Q: An arginine sits in a loop of LprB, a putative lipoprotein of Mycobacterium bovis, at a site it shares with several glutamates. What does a nanobody need to fit this surface?

The target sequence is: CSDSGDNKPGATIPSTPANAEGRHGPFFPQCGGVSDQTVTELTRVTGLVNTAKNSVGCQWLAGGGILGPHFSFSWYRGSPIGRERKTEELSRASVEDINIDGHSGFIAIGNEPSLGDSLCEVGIQFSDDFIEWSVSFSQKPFPPPCDIAKELTRQSIANSK

The starting nanobody is: EVQVVESGGGLVQPGGSLRLSCAASGFTFSSDIDYMAWYRQAPGNQHERVAIIINSGITHYPDSVKGRFTISRDNAKNTGYLQMNSLKSEDTAVYYCARGRIDKNGAPFLSYWGQGTQVTVSS

A: The structures and binding effects here all come from computation, not experiment. The starting nanobody has no reliable placement on the target. Numbering runs sequentially along each chain, without an antibody scheme.

Q: Is the effect of the binder changes p.Ile58Val in CDR2 and p.Phe109Gln in CDR3 positive, negative, or null?

A: About null, as predicted, so the start remains the current lead. One side chain shortens and an aromatic ring becomes a polar amide, but the binder's placement stays uncertain.

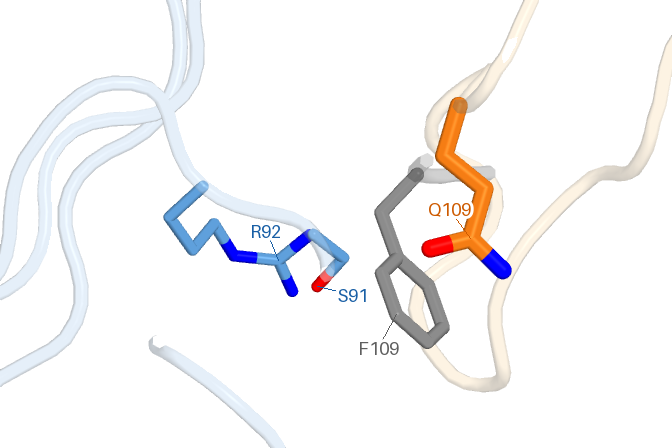
Binder p.Phe109Gln with target Ser91 and Arg92, showing the old side chain in gray, the new in orange and target residues in blue. Only one of the repeated predictions is pictured each time, with dashes for its possible hydrogen bonds; a bond that most other predictions lack is treated as absent in the text.

Q: How do p.Ile52Met in CDR2 and p.Leu110Thr in CDR3 alter binding?

A: They erode predicted binding. Methionine is more flexible and threonine more polar than what they replace, but there are no dependable contacts to explain the decline.

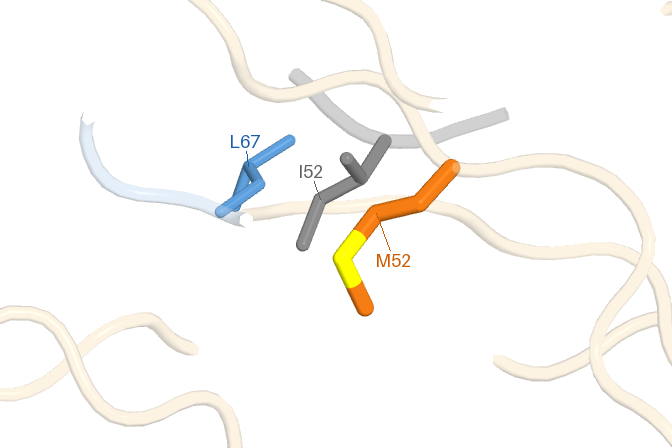
Binder p.Ile52Met with target Leu67.

Q: Is binding gained or reduced with p.Gly106Lys and p.Leu110His in CDR3?

A: Reduced, in the model. Replacing glycine could restrict the loop, though with no settled pose that is only a guess.

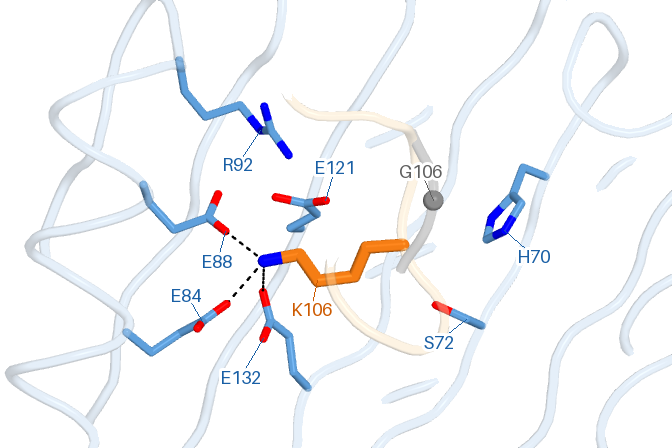
Binder p.Gly106Lys with target Glu88, Arg92 and Glu121.

Q: What effect do p.Lys104His and p.Leu110Asn, also in CDR3, have on affinity?

A: A negative one, by prediction, again without a trustworthy pose. Each design replacing binder Leu110 with something polar fares worse, but the accompanying changes could be responsible.

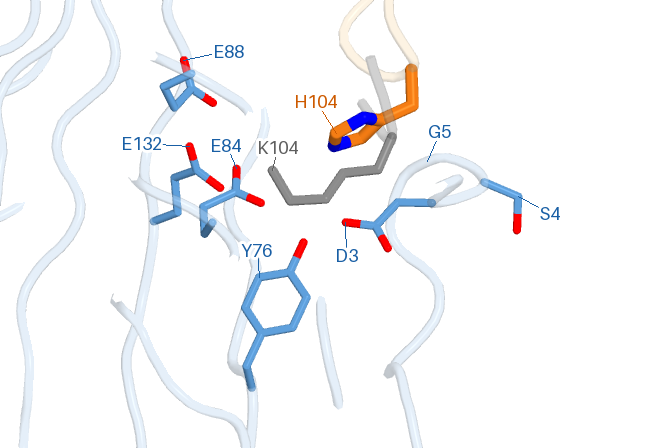
Binder p.Lys104His with target Tyr76, Glu84 and Glu132.

Q: What do p.Ile33Leu in CDR1 and p.Asn105His in CDR3 do to binding?

A: They boost computed binding, and this design becomes the current lead. A credible pose appears, with binder His105 lying against His70 and Ser134 on the target's strands. Binder Leu33 makes no consistent contact, so the histidine ring is the likelier contributor, although neither change is tested alone.

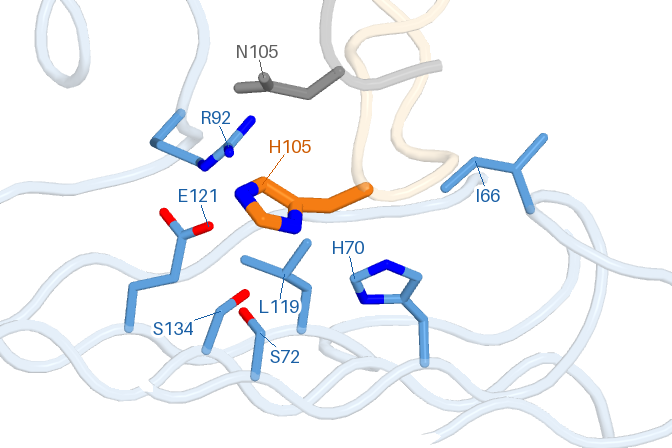
Binder p.Asn105His with target His70 and Ser134, the old binder overlaid on the new pose.

Q: Is binding gained or reduced with p.Ile102Val and p.Pro108Leu in CDR3?

A: Slightly gained, in the prediction, and both carry forward. Binder position 102 gives up a faint contact with target Leu67, while position 108 shifts from grazing target Ser91 to grazing Glu112. Binder His105 also settles against target Glu121, perhaps because removing proline lets the loop adjust.

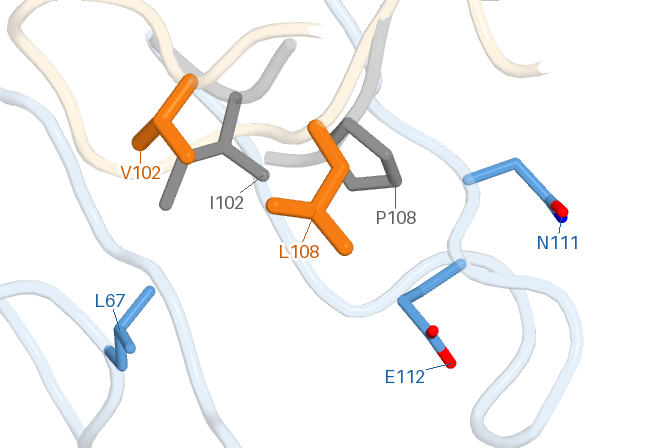
Binder p.Pro108Leu and p.Ile102Val with target Leu67, Asn111 and Glu112.

Q: Take p.His60Glu in CDR2 with p.Asp103Gln and p.His105Gly in CDR3. Positive, negative, or null?

A: Strongly negative for predicted affinity, and the pose becomes uncertain. In the current lead, His60 brushes target Leu67, Asp103 forms a salt bridge with the target's loop arginine, Arg92, and His105 rests on target Glu121 and Ser134. Losing that charge pair and ring together plausibly unseats CDR3.

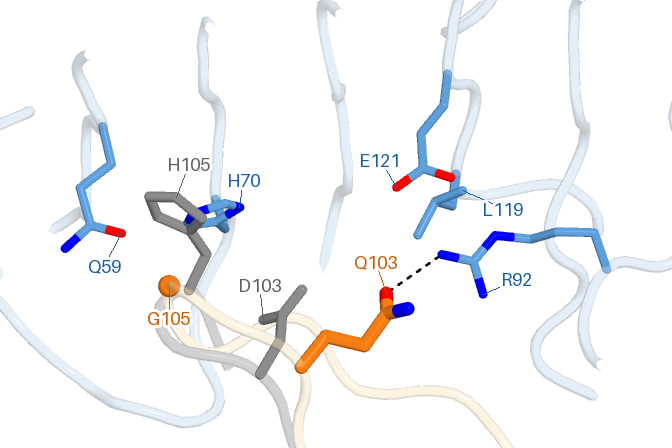
Binder p.His105Gly and p.Asp103Gln with target His70, Arg92 and Glu121, the old binder overlaid on the new pose.

Q: How does binding respond to p.Asp103Thr with p.His105Trp?

A: It erodes sharply in the model, leaving no reliable pose. Threonine cannot form the salt bridge to target Arg92, and tryptophan may be too bulky beside target Glu121 and Ser134. Either could be the cause.

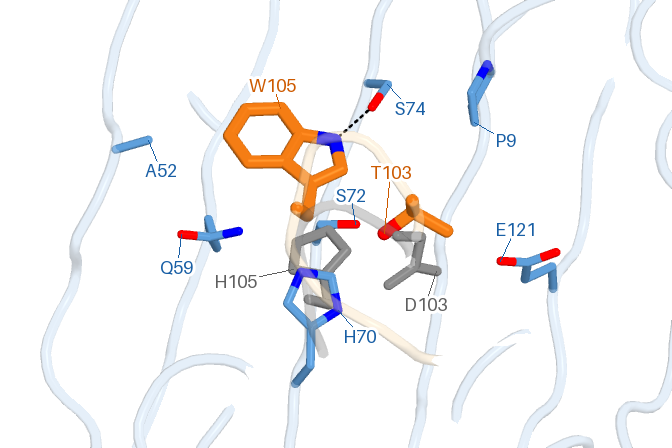
Binder p.His105Trp and p.Asp103Thr with target His70, Ser72 and Glu121, the old binder overlaid on the new pose.

Q: Is binding gained or reduced with p.Ile52Val and p.Ile58Phe in CDR2?

A: Reduced, by computation, with the placement now in doubt. Both isoleucines sit against target Leu67, a hydrophobic loop residue. Shrinking one and enlarging the other may spoil that fit.

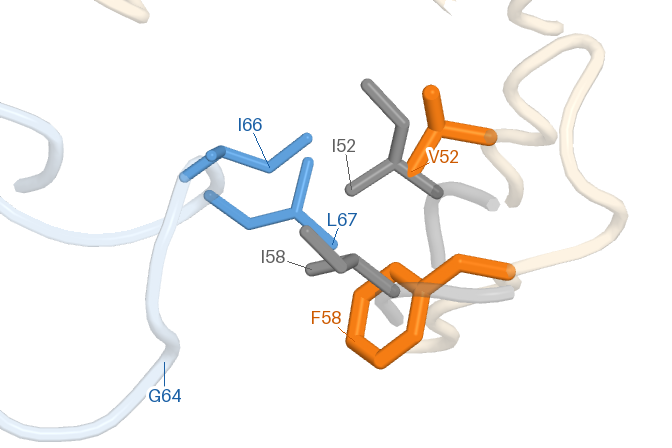
Binder p.Ile58Phe and p.Ile52Val with target Gly64, Ile66 and Leu67.

Q: Which way does affinity move with p.Thr59Trp in CDR2 and p.Ala107Tyr in CDR3?

A: The predicted effect is strongly positive, making this the current lead. Binder Ala107 only skims target Arg92 and Leu119, whereas tyrosine spreads across those residues, Gly110 and Asn111, and hydrogen bonds to the Asn111 backbone. Binder position 59 just grazes target Leu67 either way, so the contacts point to tyrosine without isolating it. The gain comes although binder Lys104 loses its salt bridge to target Glu84, and His105 its packing against target Glu121.

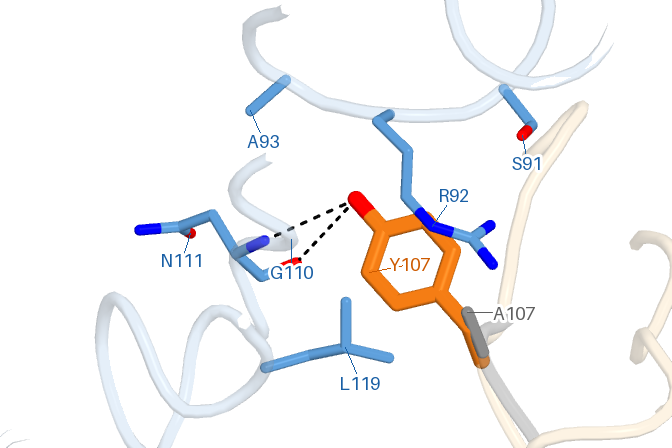
Binder p.Ala107Tyr with target Arg92, Gly110, Asn111 and Leu119.

Q: Briefly, how do p.Ile58Leu, p.His60Asn and p.Phe109His affect binding?

A: They boost modelled binding slightly, and all are kept. Their own contacts persist: binder 58 against target Leu67, 60 lightly touching it, and 109 against target Ser91. Elsewhere, binder Lys104 regains target Glu84, and binder His105 trades a hydrogen bond to target Ser134 for bonds to Arg92 and Glu121. The benefit may therefore be indirect.

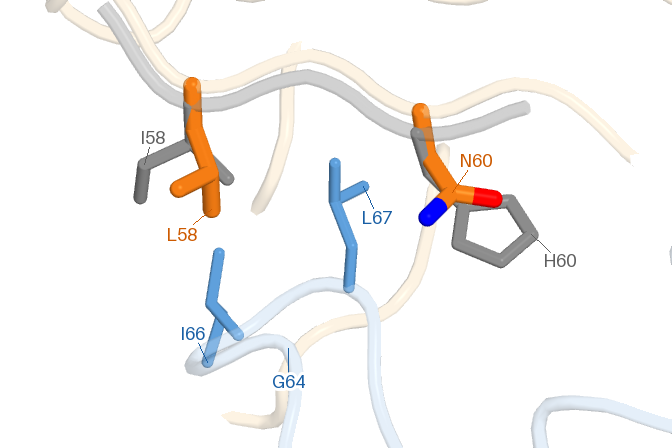
Binder p.Ile58Leu and p.His60Asn with target Gly64, Ile66 and Leu67.

Q: Is binding gained or reduced with p.Ile52Val, p.Ile54Trp and p.Trp59Ile, all in CDR2?

A: Greatly reduced, as predicted, and no convincing pose remains. Binder Ile52 and Ile54 cradle target Leu67 in the current lead, with Trp59 at the margin. A large indole at 54 may crowd that cluster while valine loosens it.

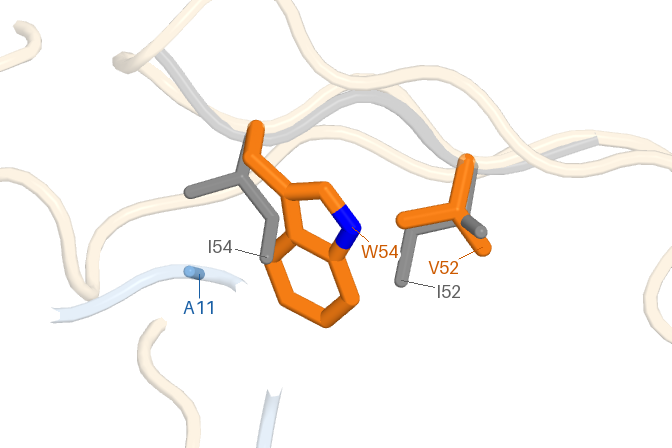
Binder p.Ile54Trp and p.Ile52Val with target Ala11, the old binder overlaid on the new pose.

Q: Is the effect of p.Lys104Arg with p.Tyr107Gly positive, negative, or null?

A: Roughly null in the model, so the current lead stands. Glycine retains only a light touch on target Arg92 and Leu119. Binder Arg104 keeps the hydrogen bond to target Tyr76, loses the Glu84 salt bridge and adds a backbone hydrogen bond with target His70, which binder His105 now leans on too. These additions may offset the missing ring, or tyrosine may matter less than its contacts suggest.

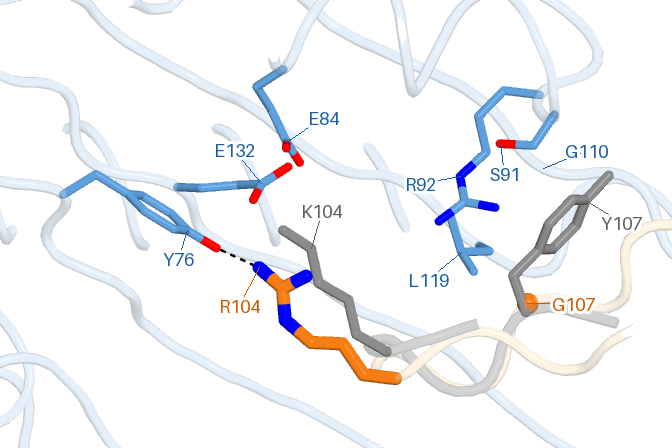
Binder p.Tyr107Gly and p.Lys104Arg with target Tyr76, Glu84, Arg92 and Leu119.

Q: What does pairing p.His105Asn with p.Tyr107Gly do to binding?

A: It erodes expected binding. Binder Asn105 still meets target Glu121 and Ser134 but lacks histidine's hydrogen bond to Arg92, and the tyrosine's broad contact is gone. Binder Lys104 also swaps its bond to target Tyr76 for a salt bridge with Glu132, apparently too little compensation.

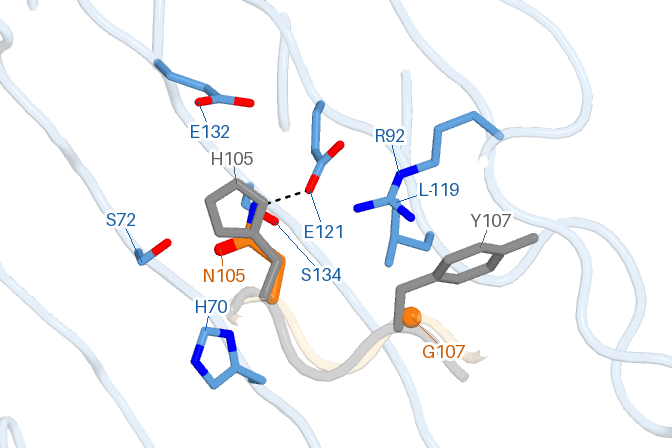
Binder p.His105Asn and p.Tyr107Gly with target Arg92, Glu121 and Ser134.

Q: Is binding gained or reduced with p.His105Tyr and p.Tyr107Thr?

A: Greatly reduced, by prediction. Binder Tyr105 bonds with target His70 and Tyr76 instead of Arg92 and Glu121, and Thr107 scarcely reaches target Arg92 and Leu119. Binder Asp103 loses its salt bridge, and Leu58 slips from target Leu67 to Ile66. The larger ring at 105 may displace the binder.

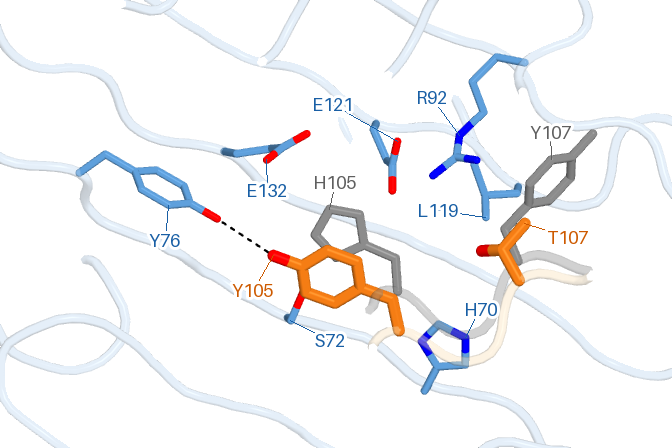
Binder p.His105Tyr and p.Tyr107Thr with target His70, Tyr76, Arg92 and Glu121.

Q: Which design is best overall?

A: The one carrying p.Ile33Leu, p.Ile58Leu, p.Thr59Trp, p.His60Asn, p.Ile102Val, p.Asn105His, p.Ala107Tyr, p.Pro108Leu and p.Phe109His. Its predicted binding is far better than the start's, with moderate confidence in the interface.

Its sequence is: EVQVVESGGGLVQPGGSLRLSCAASGFTFSSDLDYMAWYRQAPGNQHERVAIIINSGLWNYPDSVKGRFTISRDNAKNTGYLQMNSLKSEDTAVYYCARGRVDKHGYLHLSYWGQGTQVTVSS

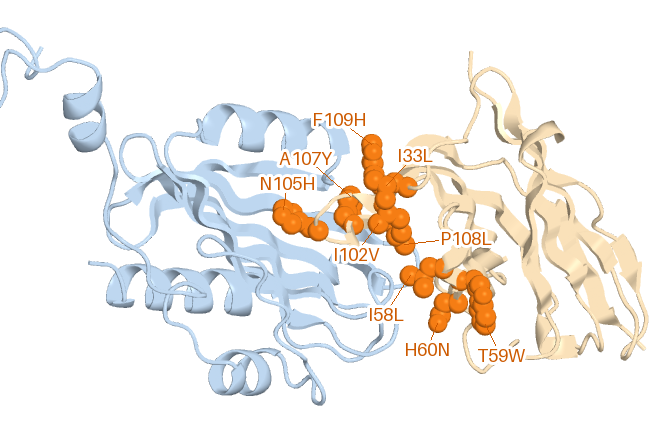
The whole final complex, with the target pale blue, the binder pale orange and side chains that differ from the start as orange spheres.

Q: What does this target want from a binder?

A: The predictions favor aliphatic side chains at binder 52, 54 and 58 around target Leu67. In CDR3, they favor an acidic Asp103 facing target Arg92, a basic residue at 104 near target Tyr76 and Glu84, and a compact, hydrogen-bonding His105 between target Arg92 and Glu121. Binder Tyr107 covers target Arg92 and Asn111, though glycine is tolerated alongside Arg104. The framework adds Tyr39 and Arg49 at target Glu112, and His47 and Trp113 against target Pro113.

Judging from combined changes, the predictions disfavor bulky aromatics at binder 54, 58 or 105, shortening Ile52, and losing the Asp103 charge together with His105.